Scientist: How does a small helical binder grip a surface where oily and aromatic side chains lie among acidic ones? That is the problem at this site on a bacterial nucleotidyltransferase domain-containing protein.

The target is: MPEIVEKIKTDLKKSLDKIYADKLKRLILFGSYARGDARSDSDMDFLVVLDIKDSELNVYDEISRMNDDVYDLVLEHEVTISVVPISEEKYQYSIMPFIVNARNEGIAA

The starting binder, our first baseline, is: MSLEKIIKFVRNLAKRAFKRLRKRIKKEGKDDDEDSKKRVKRLIRREIKYVRKYFEILLDFLKDEIQ

Colleague: It has to cover the oily parts while leaving the acids either water or polar partners. All structures and binding outcomes here are computed, not measured.

Scientist: Take isoleucine in place of the binder's Lys5, serine in place of Phe9 and tyrosine in place of Arg20. On the target, Lys5 grazes Tyr60, Phe9 rests against Tyr60 and Ile63, and Arg20 lies along Tyr71, forming salt bridges with Asp68 and Asp72.

Colleague: Predicted affinity falls sharply. Tyr20 hydrogen-bonds to the target's Asp68 but cannot form salt bridges, Ser9 misses Ile63, and Ile5 has no lasting contact. Lost charge and lost bulk may both contribute.

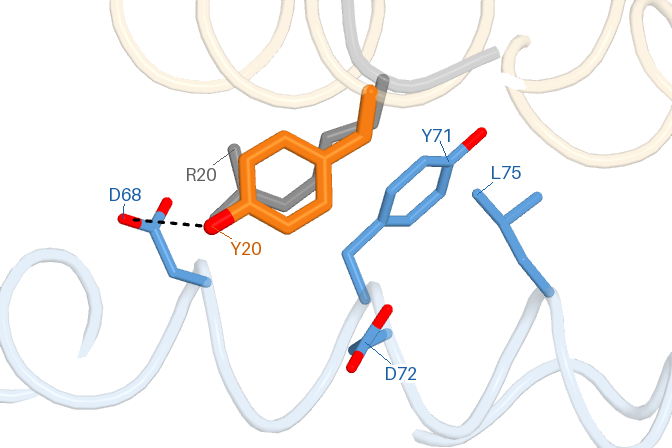
Tyrosine in place of Arg20 near Asp68, Tyr71 and Asp72, with the old side chain gray, the new one orange and target residues blue. In every panel, a dashed line is a polar contact in that particular model; the text goes by what most predictions agree on, which may be fewer bonds.

Scientist: What about serine in place of Tyr50, which hydrogen-bonds to the target's Asn67 and touches Val70, Tyr71 and Val74?

Colleague: Predicted binding is essentially unchanged, and the baseline stays. Ser50 only brushes the target's Thr80. Small gains by other residues may compensate, but the ring appears dispensable.

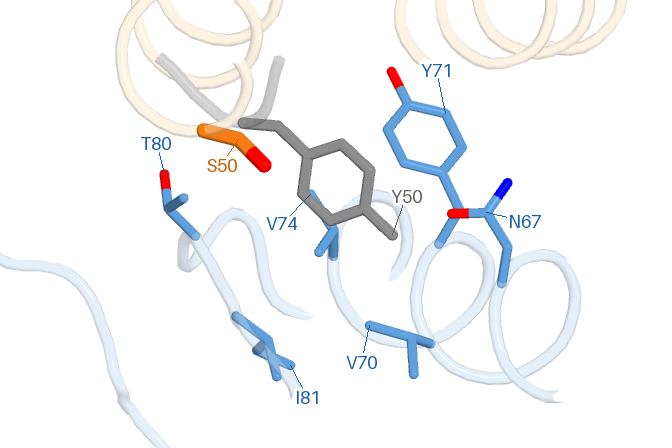
Serine in place of Tyr50, near the target's Asn67, Val70, Tyr71 and Val74.

Scientist: And valine in place of Phe61, which sits among the target's Val59, Val84, Ile86, Lys90, Met96 and Phe98?

Colleague: That mutant underperforms in silico. Val61 just reaches the target's Met96, so it is probably too short to fill this largely hydrophobic pocket.

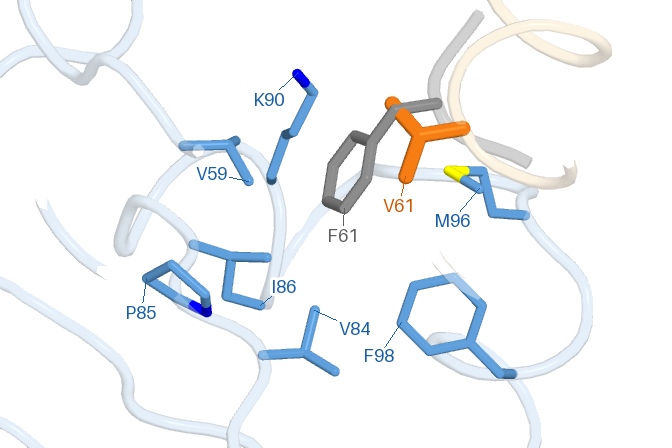
Valine in place of Phe61, near the target's Val84, Ile86, Met96 and Phe98.

Scientist: Consider phenylalanine in place of Arg24, which touches the target's Leu75 and hydrogen-bonds to its backbone.

Colleague: The replacement is predicted to boost binding and joins the baseline. Phe24 gives up the hydrogen bond but stays against Leu75, plausibly a better match for that oily side chain.

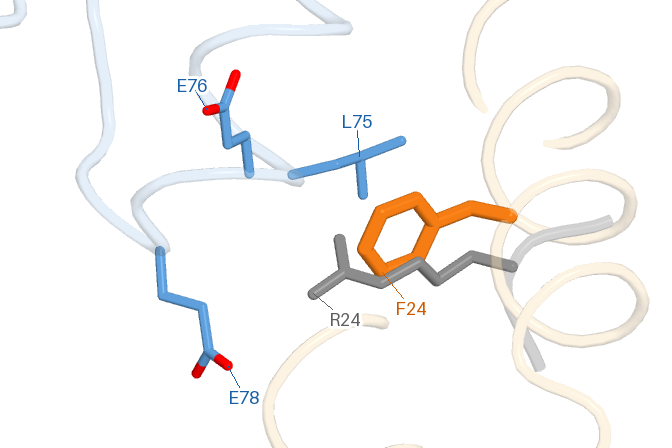
Phenylalanine in place of Arg24, near the target's Leu75 and Glu76.

Scientist: How about arginine in place of Asn12, which has no lasting target contact?

Colleague: The predicted effect is negative. Arg12 merely grazes the target's Ser64, and the contacts don't explain the decline.

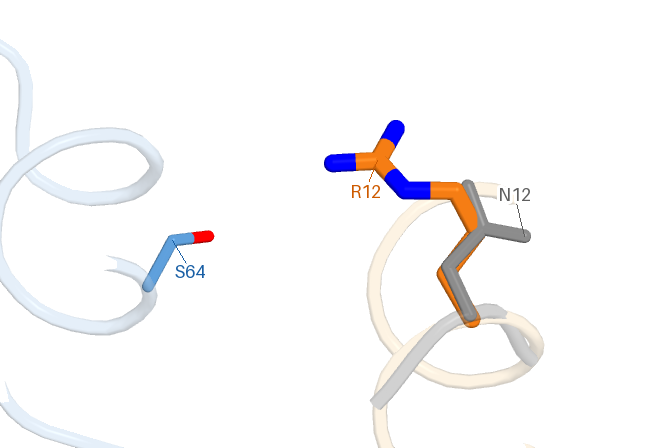
Arginine in place of Asn12, near the target's Ser64.

Scientist: And histidine in place of Arg16, the salt-bridge partner of the target's Asp68?

Colleague: Expect a much weaker binder. His16 makes no stable contact, and the binder's Leu13 and Ala17 lose theirs. Shorter and mostly uncharged, histidine likely cannot sustain a pairing that steadies this helix.

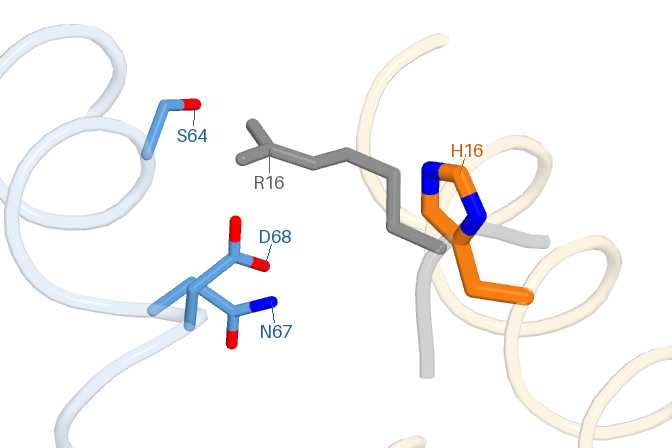
Histidine in place of Arg16, near the target's Asn67 and Asp68.

Scientist: Suppose we put tyrosine in place of both Ala17 and Lys49, and lysine in place of Tyr54. On the target, Ala17 touches Tyr71; Lys49 engages Asp43, Thr80 and the Asp41 backbone; Tyr54 meets Ile63, Ser82 and Val83, hydrogen-bonding to the Val83 backbone.

Colleague: This mutant underperforms badly in silico. No reliable bound arrangement emerges, so its contacts are unknown. Crowding at position 17, a lost salt bridge or a charge beside oily residues could each be responsible.

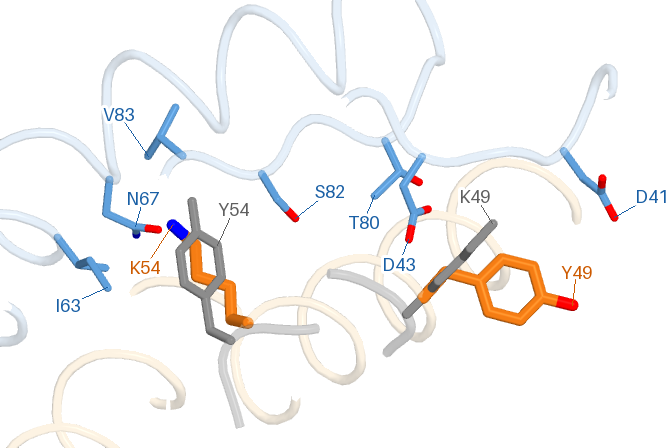
Lysine in place of Tyr54 and tyrosine in place of Lys49, near the target's Asp43, Ile63 and Val83.

Scientist: What of isoleucine in place of Lys5, leucine in place of Ile6 and serine in place of Leu13? Lys5 skims the target's Tyr60, Ile6 leans on it, and Leu13 meets Asn67.

Colleague: Together they are predicted to diminish binding greatly. Ile5 gains the target's Tyr60, but Leu6 and Ser13 lose contact, and the binder's Phe9 leaves Ile63. The first helix probably sits less snugly.

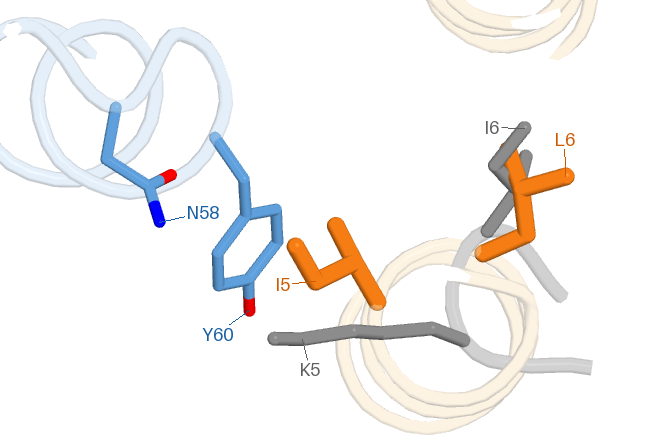
Isoleucine in place of Lys5 and leucine in place of Ile6, near the target's Tyr60.

Scientist: Take histidine in place of Phe9, leucine in place of Lys49 and alanine in place of Tyr50. The originals touch the target around Ile63, Asp43 and Tyr71, respectively.

Colleague: Predicted affinity falls steeply. His9 keeps the target's Tyr60 but not Ile63, Leu49 loses its partners, and Ala50 scarcely reaches Thr80. Since serine is tolerated at 50, I suspect the other replacements more.

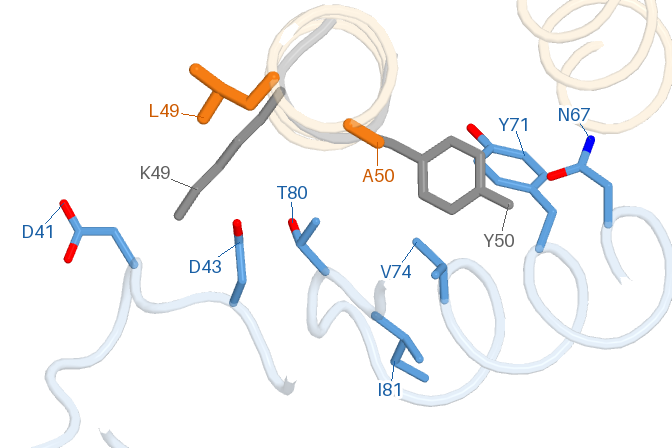
Alanine in place of Tyr50 and leucine in place of Lys49, near the target's Asp43, Tyr71 and Thr80.

Scientist: What does glutamine in place of Arg20 do, given that arginine's salt bridges to the target's Asp68 and Asp72?

Colleague: It is predicted to diminish binding. Gln20 rests against the target's Leu75 instead. Like tyrosine, it is neutral, which suggests these acids favor a positive partner.

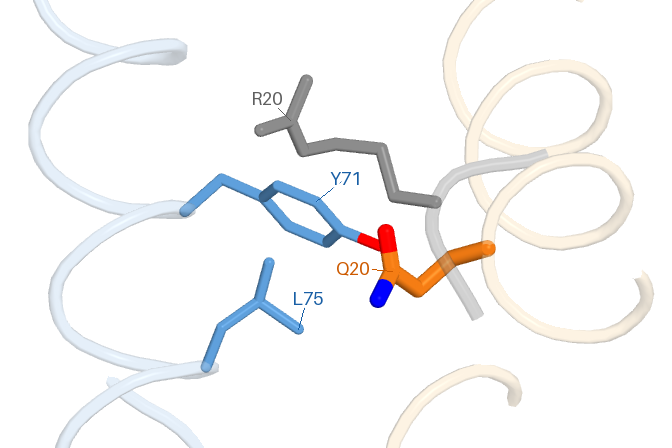
Glutamine in place of Arg20 near the target's Tyr71 and Leu75, with the old binder overlaid on the new pose.

Scientist: Consider threonine in place of Phe9, serine in place of Leu13 and tyrosine in place of Phe24. The originals cover the target's Tyr60 and Ile63, Asn67, and Leu75, respectively.

Colleague: The predicted effect is strongly negative. Thr9 retains only Tyr60, Ser13 hardly reaches Asn67, and Tyr24 loses contact. The binder's Arg20 also releases Asp72. Smaller, polar side chains at 9 and 13 may loosen the helix, though neither is isolated.

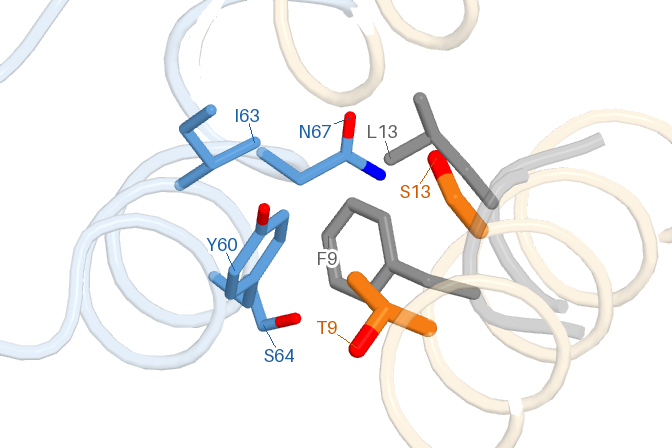
Threonine in place of Phe9 and serine in place of Leu13, near the target's Tyr60, Ile63 and Asn67.

Scientist: How about lysine in place of Glu28, leucine in place of Glu47 and alanine in place of Asp60? Glu28 has no lasting contact, Glu47 hydrogen-bonds to the target's Tyr71, and Asp60 grazes Met96 and Phe98.

Colleague: This mutant outperforms the baseline in silico, and all three replacements carry forward. Leu47 lies against the target's Tyr71, while Lys28 and Ala60 leave contacts unchanged. Hydrophobic contact may help, as may shedding negative charge opposite an acidic target; the credit can't be divided.

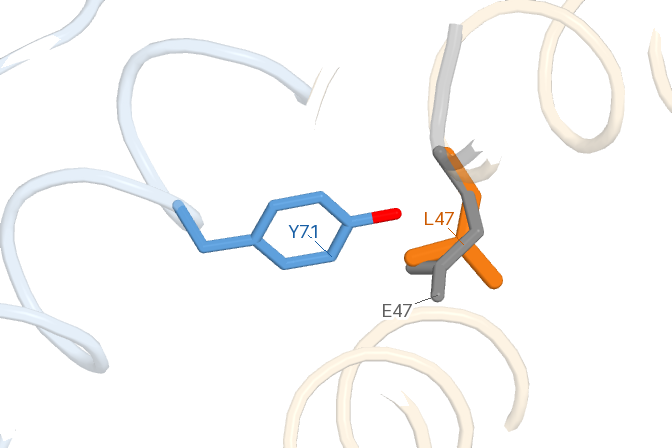
Leucine in place of Glu47, beside the target's Tyr71.

Scientist: And tryptophan in place of Phe24, glutamate in place of Lys49 and glutamine in place of Tyr54? On the target, Phe24 now touches Leu75 and Glu76, Lys49 pairs with Asp43, and Tyr54 spans Ile63, Ser82 and Val83.

Colleague: We expect a weaker binder. Trp24 keeps only Leu75, Glu49 only Thr80, and Gln54 only the Val83 backbone hydrogen bond. Repulsion from the target's Asp43 and lost aromatic contact are both plausible causes.

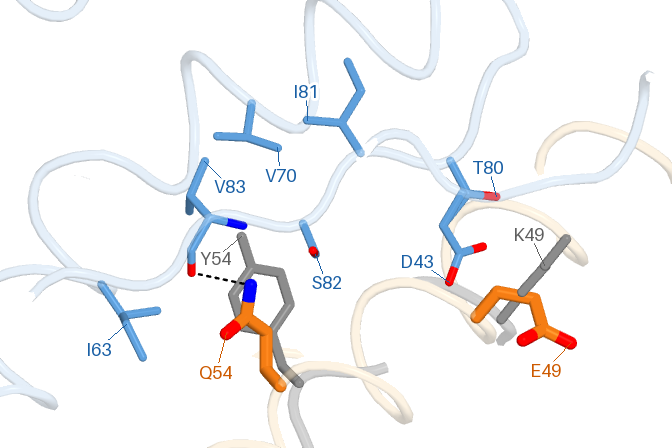
Glutamine in place of Tyr54 and glutamate in place of Lys49, near the target's Asp43, Thr80 and Val83.

Scientist: Suppose valine in place of Met1, isoleucine in place of Leu21 and asparagine in place of Arg46. Met1 touches the target's Tyr60, and Leu21 brushes Tyr71 and Leu75. Arg46 lies along Val74 and Val79, hydrogen-bonding to Thr80 and the Glu78 backbone.

Colleague: Predicted affinity falls. Ile21 settles against the target's Tyr71, but Val1 loses contact and Asn46 only skims Glu78 and Thr80. Arginine's reach may be what is missing.

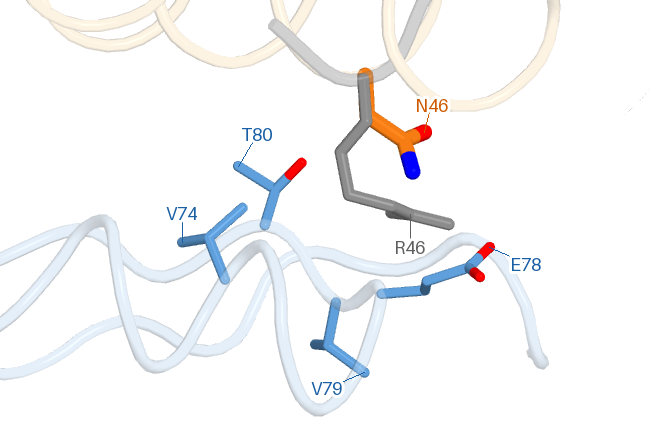
Asparagine in place of Arg46, near the target's Val74, Glu78, Val79 and Thr80.

Scientist: What about lysine in place of Arg45, which has no lasting target contact?

Colleague: The predicted effect is neutral, so arginine stays. Lys45 keeps the charge and likewise finds no partner.

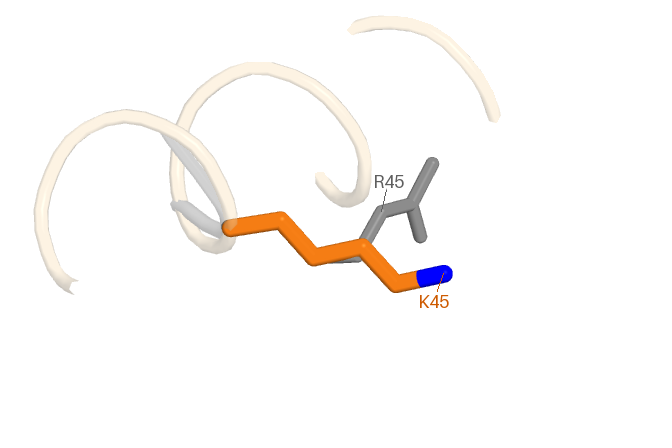
Lysine in place of Arg45, with no target residue close enough to draw.

Scientist: And arginine in place of Asn12 on the present baseline, where asparagine still lacks a contact?

Colleague: Predicted affinity holds level, and asparagine stays. Arg12 again grazes the target's Ser64. The contacts don't explain why the outcomes differ, but neither background shows a benefit.

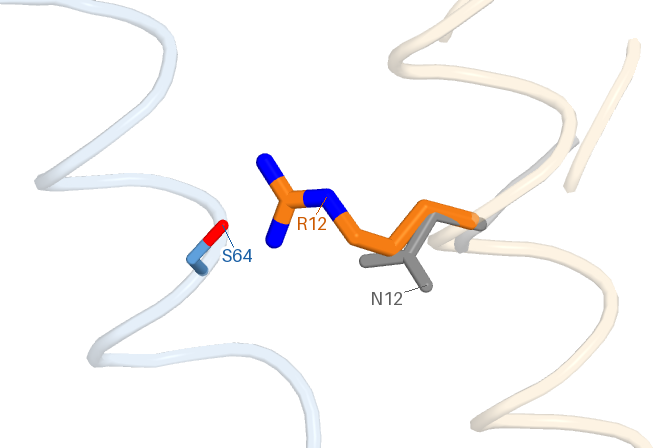
Arginine in place of Asn12, beside the target's Ser64.

Scientist: Take tyrosine in place of Phe24, glycine in place of Asp31 and methionine in place of Leu43. Phe24 touches the target's Leu75 and Glu76, Asp31 has no lasting contact, and Leu43 meets Glu78.

Colleague: The mutant performs about equally in silico and isn't kept. Tyr24 holds the target's Leu75, Gly31 finds no partner, and Met43 brushes Leu75. Tyrosine seems tolerable here, which points toward positions 9 and 13 in the earlier mutant containing it.

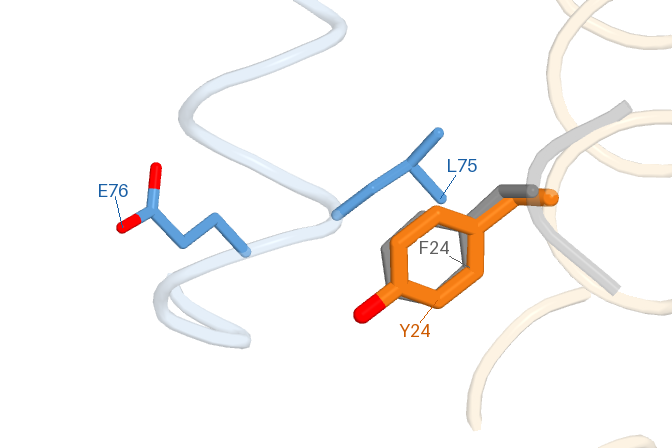
Tyrosine in place of Phe24, near the target's Leu75 and Glu76.

Scientist: Which design comes out best overall?

Colleague: The baseline carrying Phe24, Lys28, Leu47 and Ala60. It is expected to be a stronger binder than the start, with a confidently modelled interface.

Its sequence is: MSLEKIIKFVRNLAKRAFKRLRKFIKKKGKDDDEDSKKRVKRLIRRLIKYVRKYFEILLAFLKDEIQ

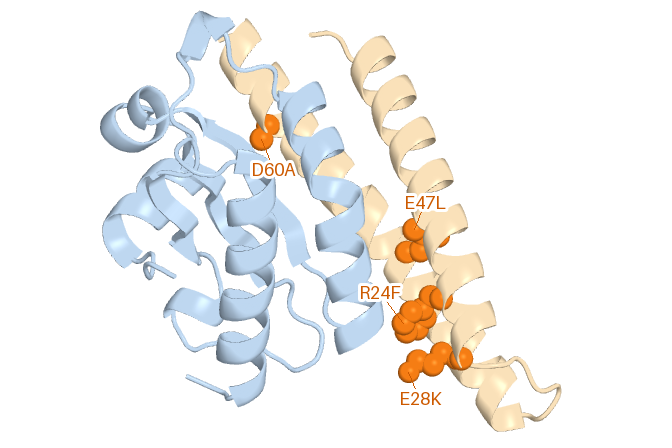
The final complex, with the target pale blue, the binder pale orange and side chains differing from the start as orange spheres.

Scientist: So what does this target want from a binder?

Colleague: The predictions favor long, positive side chains at binder positions 16 and 20, facing the target's Asp68 and Asp72. They favor phenylalanine at 61 for the hydrophobic pocket, and an aromatic ring at 24 against Leu75. Single replacements support each of these.

Combined replacements suggest, less firmly, keeping the binder's Phe9 and Leu13 bulky and hydrophobic, Tyr54 aromatic, Arg46 long and Lys49 positive for the target's Asp43. They also favor leucine at 47 and fewer acidic residues. Tyr50 can give way to serine despite its contacts. The things to avoid are neutralizing the partners of those aspartates and shrinking the side chains that cover the target's Ile63 or fill the pocket by Phe98.